# Substitutions in a minibinder against an alphaproteobacterial protein

The target was a predicted transcriptional regulator from Alphaproteobacteria, possibly a single domain of it.

Target sequence: MTTTHTASANTLQDQAGNAAALLKIMANHRRLVVLSELACFGERSVSELEAISGLSQSALSQHLAKMRQHGIVATCRSAQTIYYSLASHEARILLDVLCRLYEQRAETVVASEAGSALAG

Starting binder sequence: GDEEEEEEESYLLLMFADYFYERGLLDDDDGSDEENERRFERLIENMSEEEFEEAYEYFESLI

Predicted structure:
Amino acid sequence: MTTTHTASANTLQDQAGNAAALLKIMANHRRLVVLSELACFGERSVSELEAISGLSQSALSQHLAKMRQHGIVATCRSAQTIYYSLASHEARILLDVLCRLYEQRAETVVASEAGSALAG
Amino acid sequence: GDEEEEEEESYLLLMFADYFYERGLLDDDDGSDEENERRFERLIENMSEEEFEEAYEYFESLI
């Protein structure tokens, strides 16, 4: 591992702080539900996000504001509708990894339940 | 129709939430969802006309 990231020592120091801040914001199950919807569909209105998250408009608005303030999502208007989308490359990658990991666990749980039902 | 009505109500809440976070008046570590919603409502009720105008201009610059 010779020269790979000489600049990485400085970048890692700066990125480690940013990475920790990102993870701290994302470590909220309600936010992960919203973020996974955005990762899957790209762009969503607040009413669509409310429907899938089950949050009140007030609670959803607060989560969206927090994530926008931290650059995780972006907002834009189209006509009368406000839309949200993922704005963080790092968040997108993390969400992709999380989705893959938990898809595998869901498959394992389903197989285990089927085996259990047969045994019982 | 229904999308327009829902988005109109959503606009104000988004605007207020973004403004309060920008001002450091909201914090995700502060307690239950219920307590956070009551705090949010109280902040809205206490907004001055000047603060409302500031929130509007700020949010419009984002979208």

All structures and outcomes described here were computed, and none was checked by experiment.

1. The starting binder served as the reference, the best design so far. Changing E to S at position 6 and E to R at position 37 was predicted to be tolerated. Position 6, in the first helix, grazed the target's Q57 either way. In the second helix, R37 gave up the hydrogen bonds that E37 had made to the target's S56 and the backbone of A59, which suggested that these were dispensable. The reference stood.

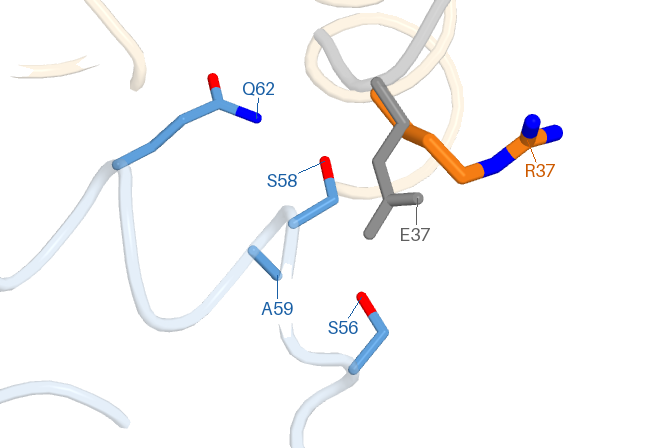
E to R at binder position 37 beside the target's S56, S58, A59 and Q62, with the old side chain in gray, the new one in orange and target residues in blue. Here and below, any dashes link polar atoms that lie close in one sampled model; the text counts only contacts that most of the models share.

2. N to H at position 36 left predicted binding about the same and was not kept. Both side chains only brushed the target's Q62 from the second helix, so the ring added little.

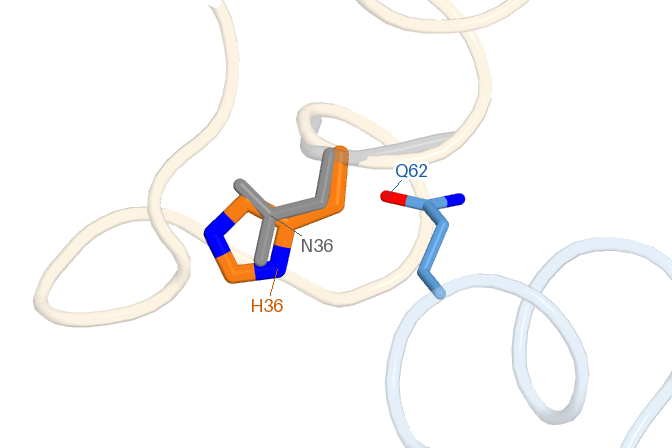
N to H at binder position 36, with the target's Q62.

3. With A to V at position 17 and L to V at position 26, the binder was predicted to bind far worse, and no reliable bound arrangement emerged. In the reference, A17 lay against the target's S61 and Q62, while the loop residue L26 scarcely reached Q62. A branched valine may have been too bulky where the helices met, although the paired substitutions could not be judged separately.

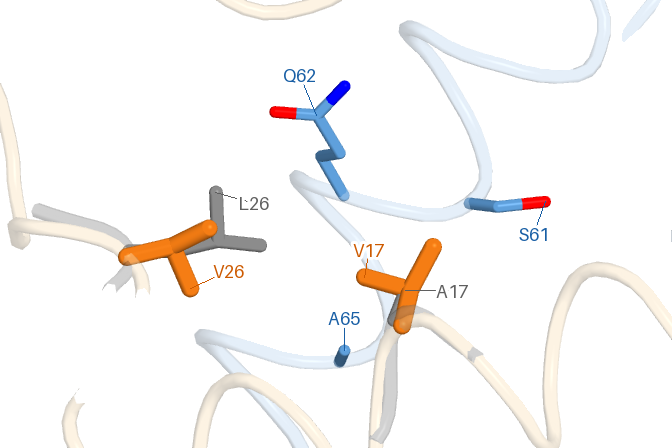
A to V at binder position 17 and L to V at 26, with the target's S61, Q62 and A65.

4. E to Y at position 7 was predicted to be neutral, leaving the reference in place. The glutamate had skimmed the target's S47 and Q80, and the tyrosine found no stable partner.

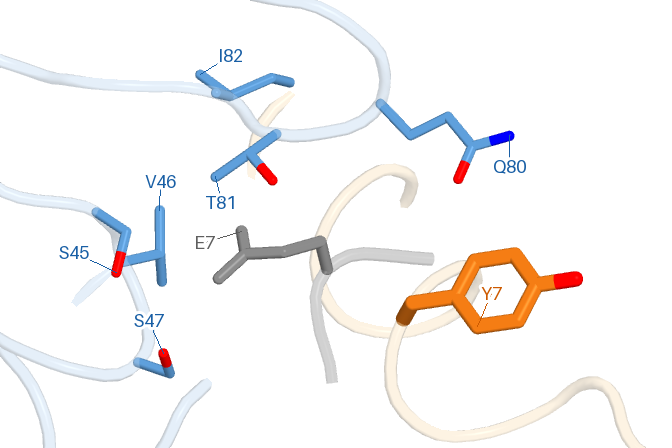
E to Y at binder position 7, near the target's S47, Q80 and I82.

5. This step combined Y to H at position 21, D to W at position 33 and I to Y at position 63, and was predicted to be severely damaging. H21 still lay against the target's A65 and K66 but lost the tyrosine's contact with Q62 and its backbone hydrogen bond to Q69. W33 traded a salt bridge with the target's R30 for packing on R30, A59 and H63. Y63 gained a hydrogen bond to the target's T75 and left C76. The binder's A17, D18 and Y58 also lost contacts, so the cost may have been spread across the interface.

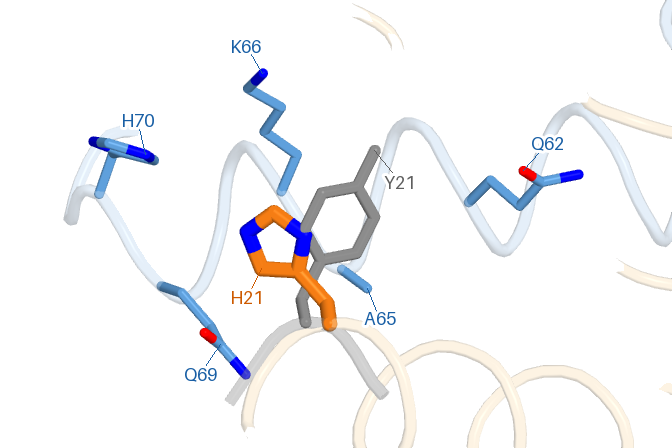
Y to H at binder position 21, with the target's Q62, A65, K66 and Q69.

6. After S to I at position 10, the binder was predicted to bind better, and it became the reference. The small, polar serine in the first helix had hardly reached the target's V46 and Q57, whereas isoleucine rested against both. Made alone, this substitution could take the credit, probably because the longer hydrocarbon side chain covered nonpolar surface on V46.

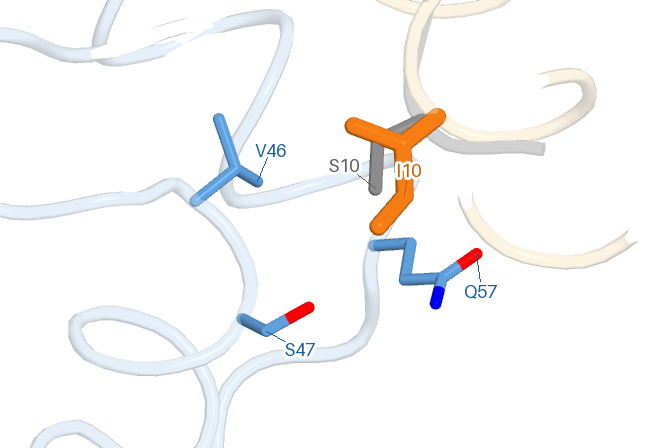
S to I at binder position 10, with the target's V46, S47 and Q57.

7. E to S at position 5 made no appreciable difference to predicted binding and was dropped. Neither residue, near the start of the first helix, had a lasting contact with the target.

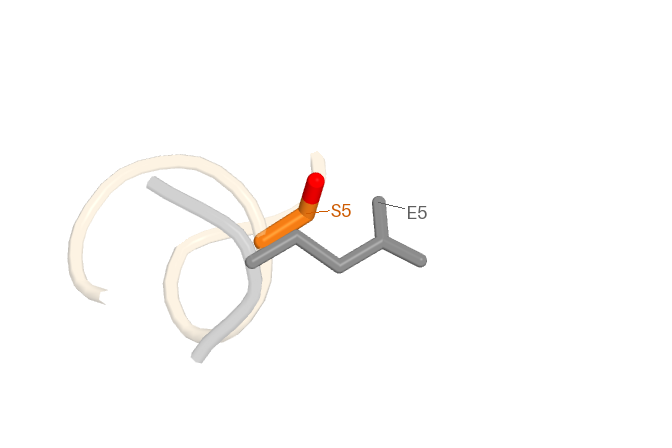
E to S at binder position 5, with no target residue near enough to show.

8. E to A at position 6 together with L to R at position 62 was predicted to be damaging. A6 lost a hydrogen bond to the target's Q57 but also removed a negative charge near its E50. In the third helix, L62 had leaned on the target's R68, and R62 put a like charge beside it. The binder's D18 lost its packing on A65 and R68, and its Y58 lost a hydrogen bond to R68. Since serine had been tolerated at position 6, repulsion at position 62 was the likelier cause.

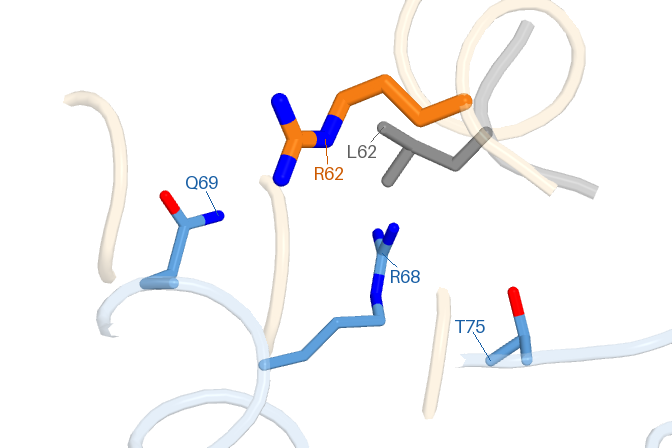
L to R at binder position 62, with the target's R68, Q69 and T75.

9. The pair L to N at position 13 and Y to I at position 21 was predicted to be advantageous and entered the reference. N13 replaced packing against the target's Q57 with a hydrogen bond, a natural pairing of amides. I21 covered the target's Q62, A65 and K66 as tyrosine had, suggesting that no aromatic ring was needed. In the adjoining binder loop, L26 and D28 settled against the target's Q62, and D28 gained a hydrogen bond to H63. Either substitution could have produced the benefit.

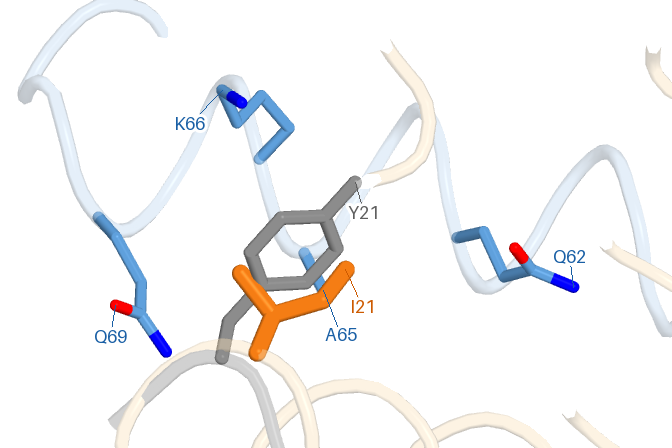
Y to I at binder position 21, with the target's Q62, A65, K66 and Q69.

10. A variant with N to H at position 13 and I to E at position 63 was predicted to bind worse. H13 touched the target's Q57 and S58 but lacked the asparagine's hydrogen bond. At the binder's C terminus, isoleucine had spanned T75, C76 and R77 on a target strand, while glutamate reached only R77 and formed no salt bridge. These losses apparently outweighed new contacts from the binder's I21 and E22 to the target's Q69.

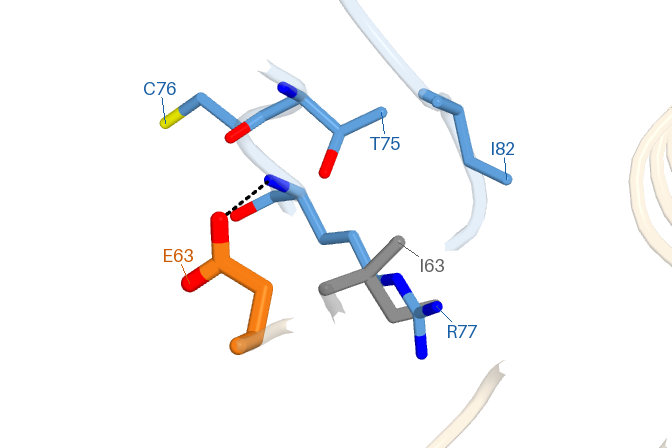
I to E at binder position 63, with the target's T75, C76, R77 and I82.

11. Substituting A to S at position 17, D to K at position 18 and E to Q at position 60 was predicted to be highly damaging, with no dependable model of the complex. D18 and E60 had formed salt bridges with the target's R68 and R77, respectively. Lysine reversed the first charge, glutamine erased the second, and serine added a hydroxyl where A17 had fitted against the target's S61 and Q62. Any of these could have contributed.

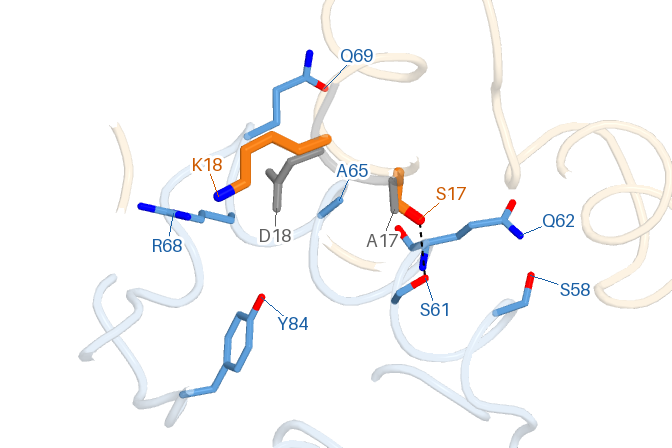
A to S at binder position 17 and D to K at 18, with the target's S61, Q62, A65 and R68.

12. E to F at position 4, E to Q at position 9 and F to M at position 59 were together predicted to be tolerated, and the reference was unchanged. F4 gained packing on the target's Q80, Q9 remained at the fringe of Q57, and position 59 exchanged a glancing contact with Y84 for one with I82. The binder's D28 lost its hold on the target's Q62 and H63, perhaps offsetting any gain.

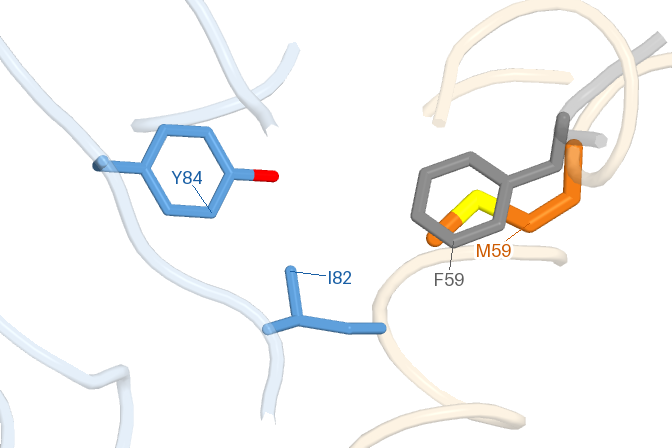
F to M at binder position 59, with the target's I82 and Y84.

13. With D to N at position 18, Y to F at position 58 and L to I at position 62, the design was predicted to bind better and became the reference. All three faced the target's R68. N18 kept its contact with A65 and replaced the salt bridge to R68 with a hydrogen bond, F58 lost the tyrosine's hydrogen bond, and I62 packed as leucine had. The binder's L14 shifted from the target's V46 to L64, its I21 gained packing and a backbone hydrogen bond at Q69, and its D28 lost contacts with Q62 and K66. The helix may have seated better, but the contacts did not clearly explain the gain or assign it to one substitution.

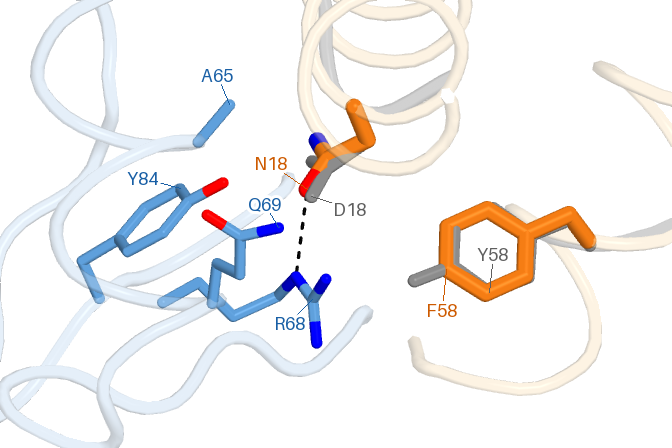
D to N at binder position 18 and Y to F at 58, with the target's A65, R68 and Q69.

14. D to G at position 30 and E to D at position 49 had little predicted effect and were not retained. These sites, in a loop and the third helix, made no persistent contact with the target before or after.

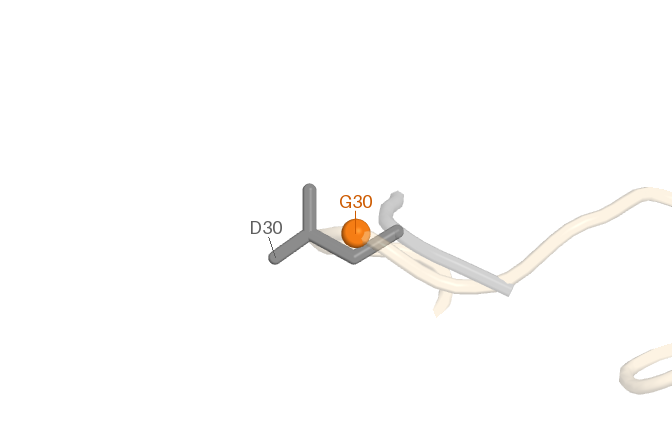
D to G at binder position 30, with no target residue close enough to draw.

15. E to S at position 5, now made in the newer reference, was again predicted to be neutral and was set aside. The position still did not engage the target.

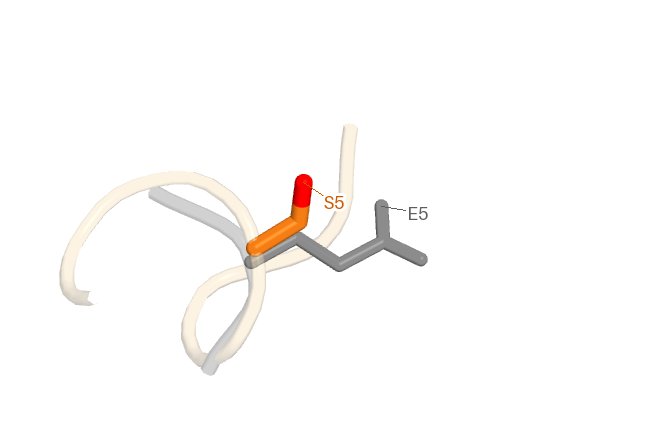
E to S at binder position 5, shown without target residues because none lay nearby.

16. N to T at position 18 was predicted to be damaging. Threonine lost the hydrogen bond to the target's R68 and kept only a faint contact with A65. Aspartate and asparagine had both engaged R68, so this lone substitution suggested that the site needed a polar group with more reach than threonine's hydroxyl.

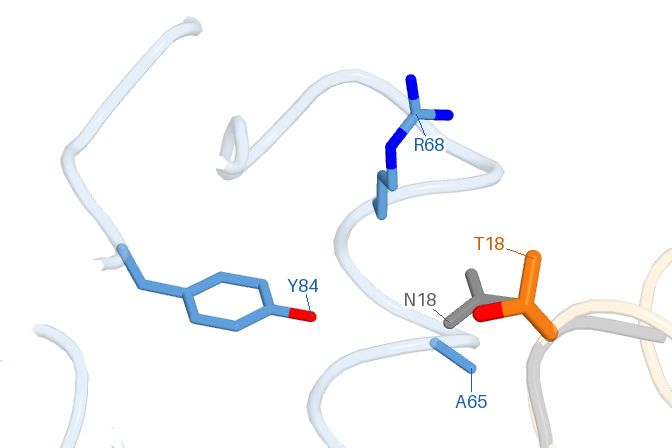
N to T at binder position 18, with the target's A65, R68 and Y84.

17. The variant carrying L to I at position 14, E to L at position 37 and F to Y at position 59 was predicted to bind much worse. I14 kept the target's S61, I82 and Y84 but touched V46 in place of L64. L37 lost the hydrogen bond to the target's S56 and most contact with S58, and Y59 exchanged packing on I82 for a hydrogen bond to T75. Other residues had been tolerated at positions 37 and 59, which cast some suspicion on the altered branching at position 14, but these modest shifts did not account for so large a loss.

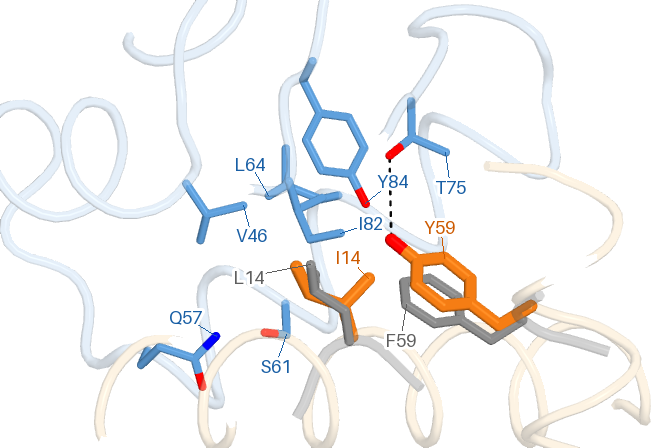
L to I at binder position 14 and F to Y at 59, with the target's V46, L64, T75, I82 and Y84.

18. E to Y at position 7 with D to Y at position 33 was predicted to be tolerated, without displacing the reference. This time Y7 formed a hydrogen bond to the target's R77 and lay against R77, Q80 and I82. Y33 traded the salt bridge with the target's R30 for a hydrogen bond to S56, while the binder's D27 and D29 lost salt bridges to K66 and R31. Gains and losses appeared to cancel.

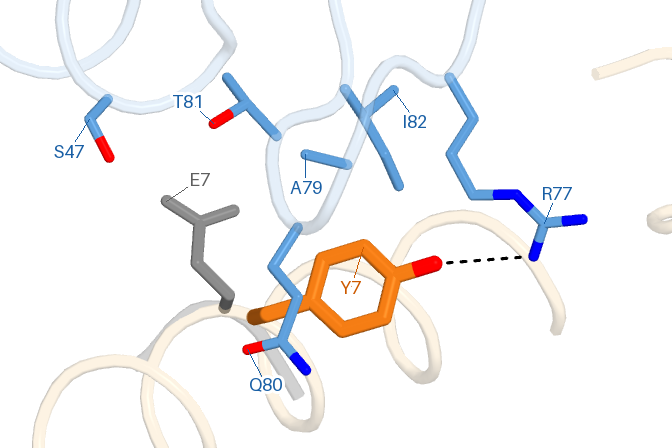
E to Y at binder position 7, with the target's R77, Q80 and I82.

The best design was the reference from step 13, which also carried the substitutions of steps 6 and 9. It was predicted to bind far better than the starting binder, with a confidently modelled interface.

Final binder sequence: GDEEEEEEEIYLNLMFANYFIERGLLDDDDGSDEENERRFERLIENMSEEEFEEAYEFFESII

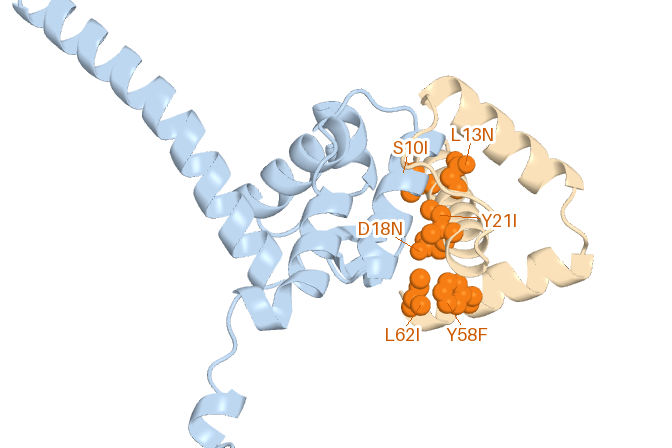
The final complex, with the target in pale blue, the binder in pale orange and side chains that differ from the start as orange spheres.

The predictions favored a binder whose first helix carried the interface, with a nonpolar I10 on the target's V46, Y11 on I82, and L14 among S61, L64, I82 and Y84. Further along that helix, they favored a small A17 against the target's S61 and Q62, an aliphatic I21 across Q62, A65, K66 and Q69, and amides at positions 13 and 18 bonding to Q57 and R68. The third helix and C terminus contributed nonpolar F59, I62 and I63 against the target's I82, R68 and R77. Acidic binder residues complemented the target's R30, R31, K66, R68 and R77, although some of these salt bridges could be traded away.

The clearest residue to avoid was threonine at position 18. Evidence from combined substitutions also weighed against positive charge facing the target's R68, a larger or polar side chain at position 17, isoleucine at position 14, and replacement of the binder's terminal I63.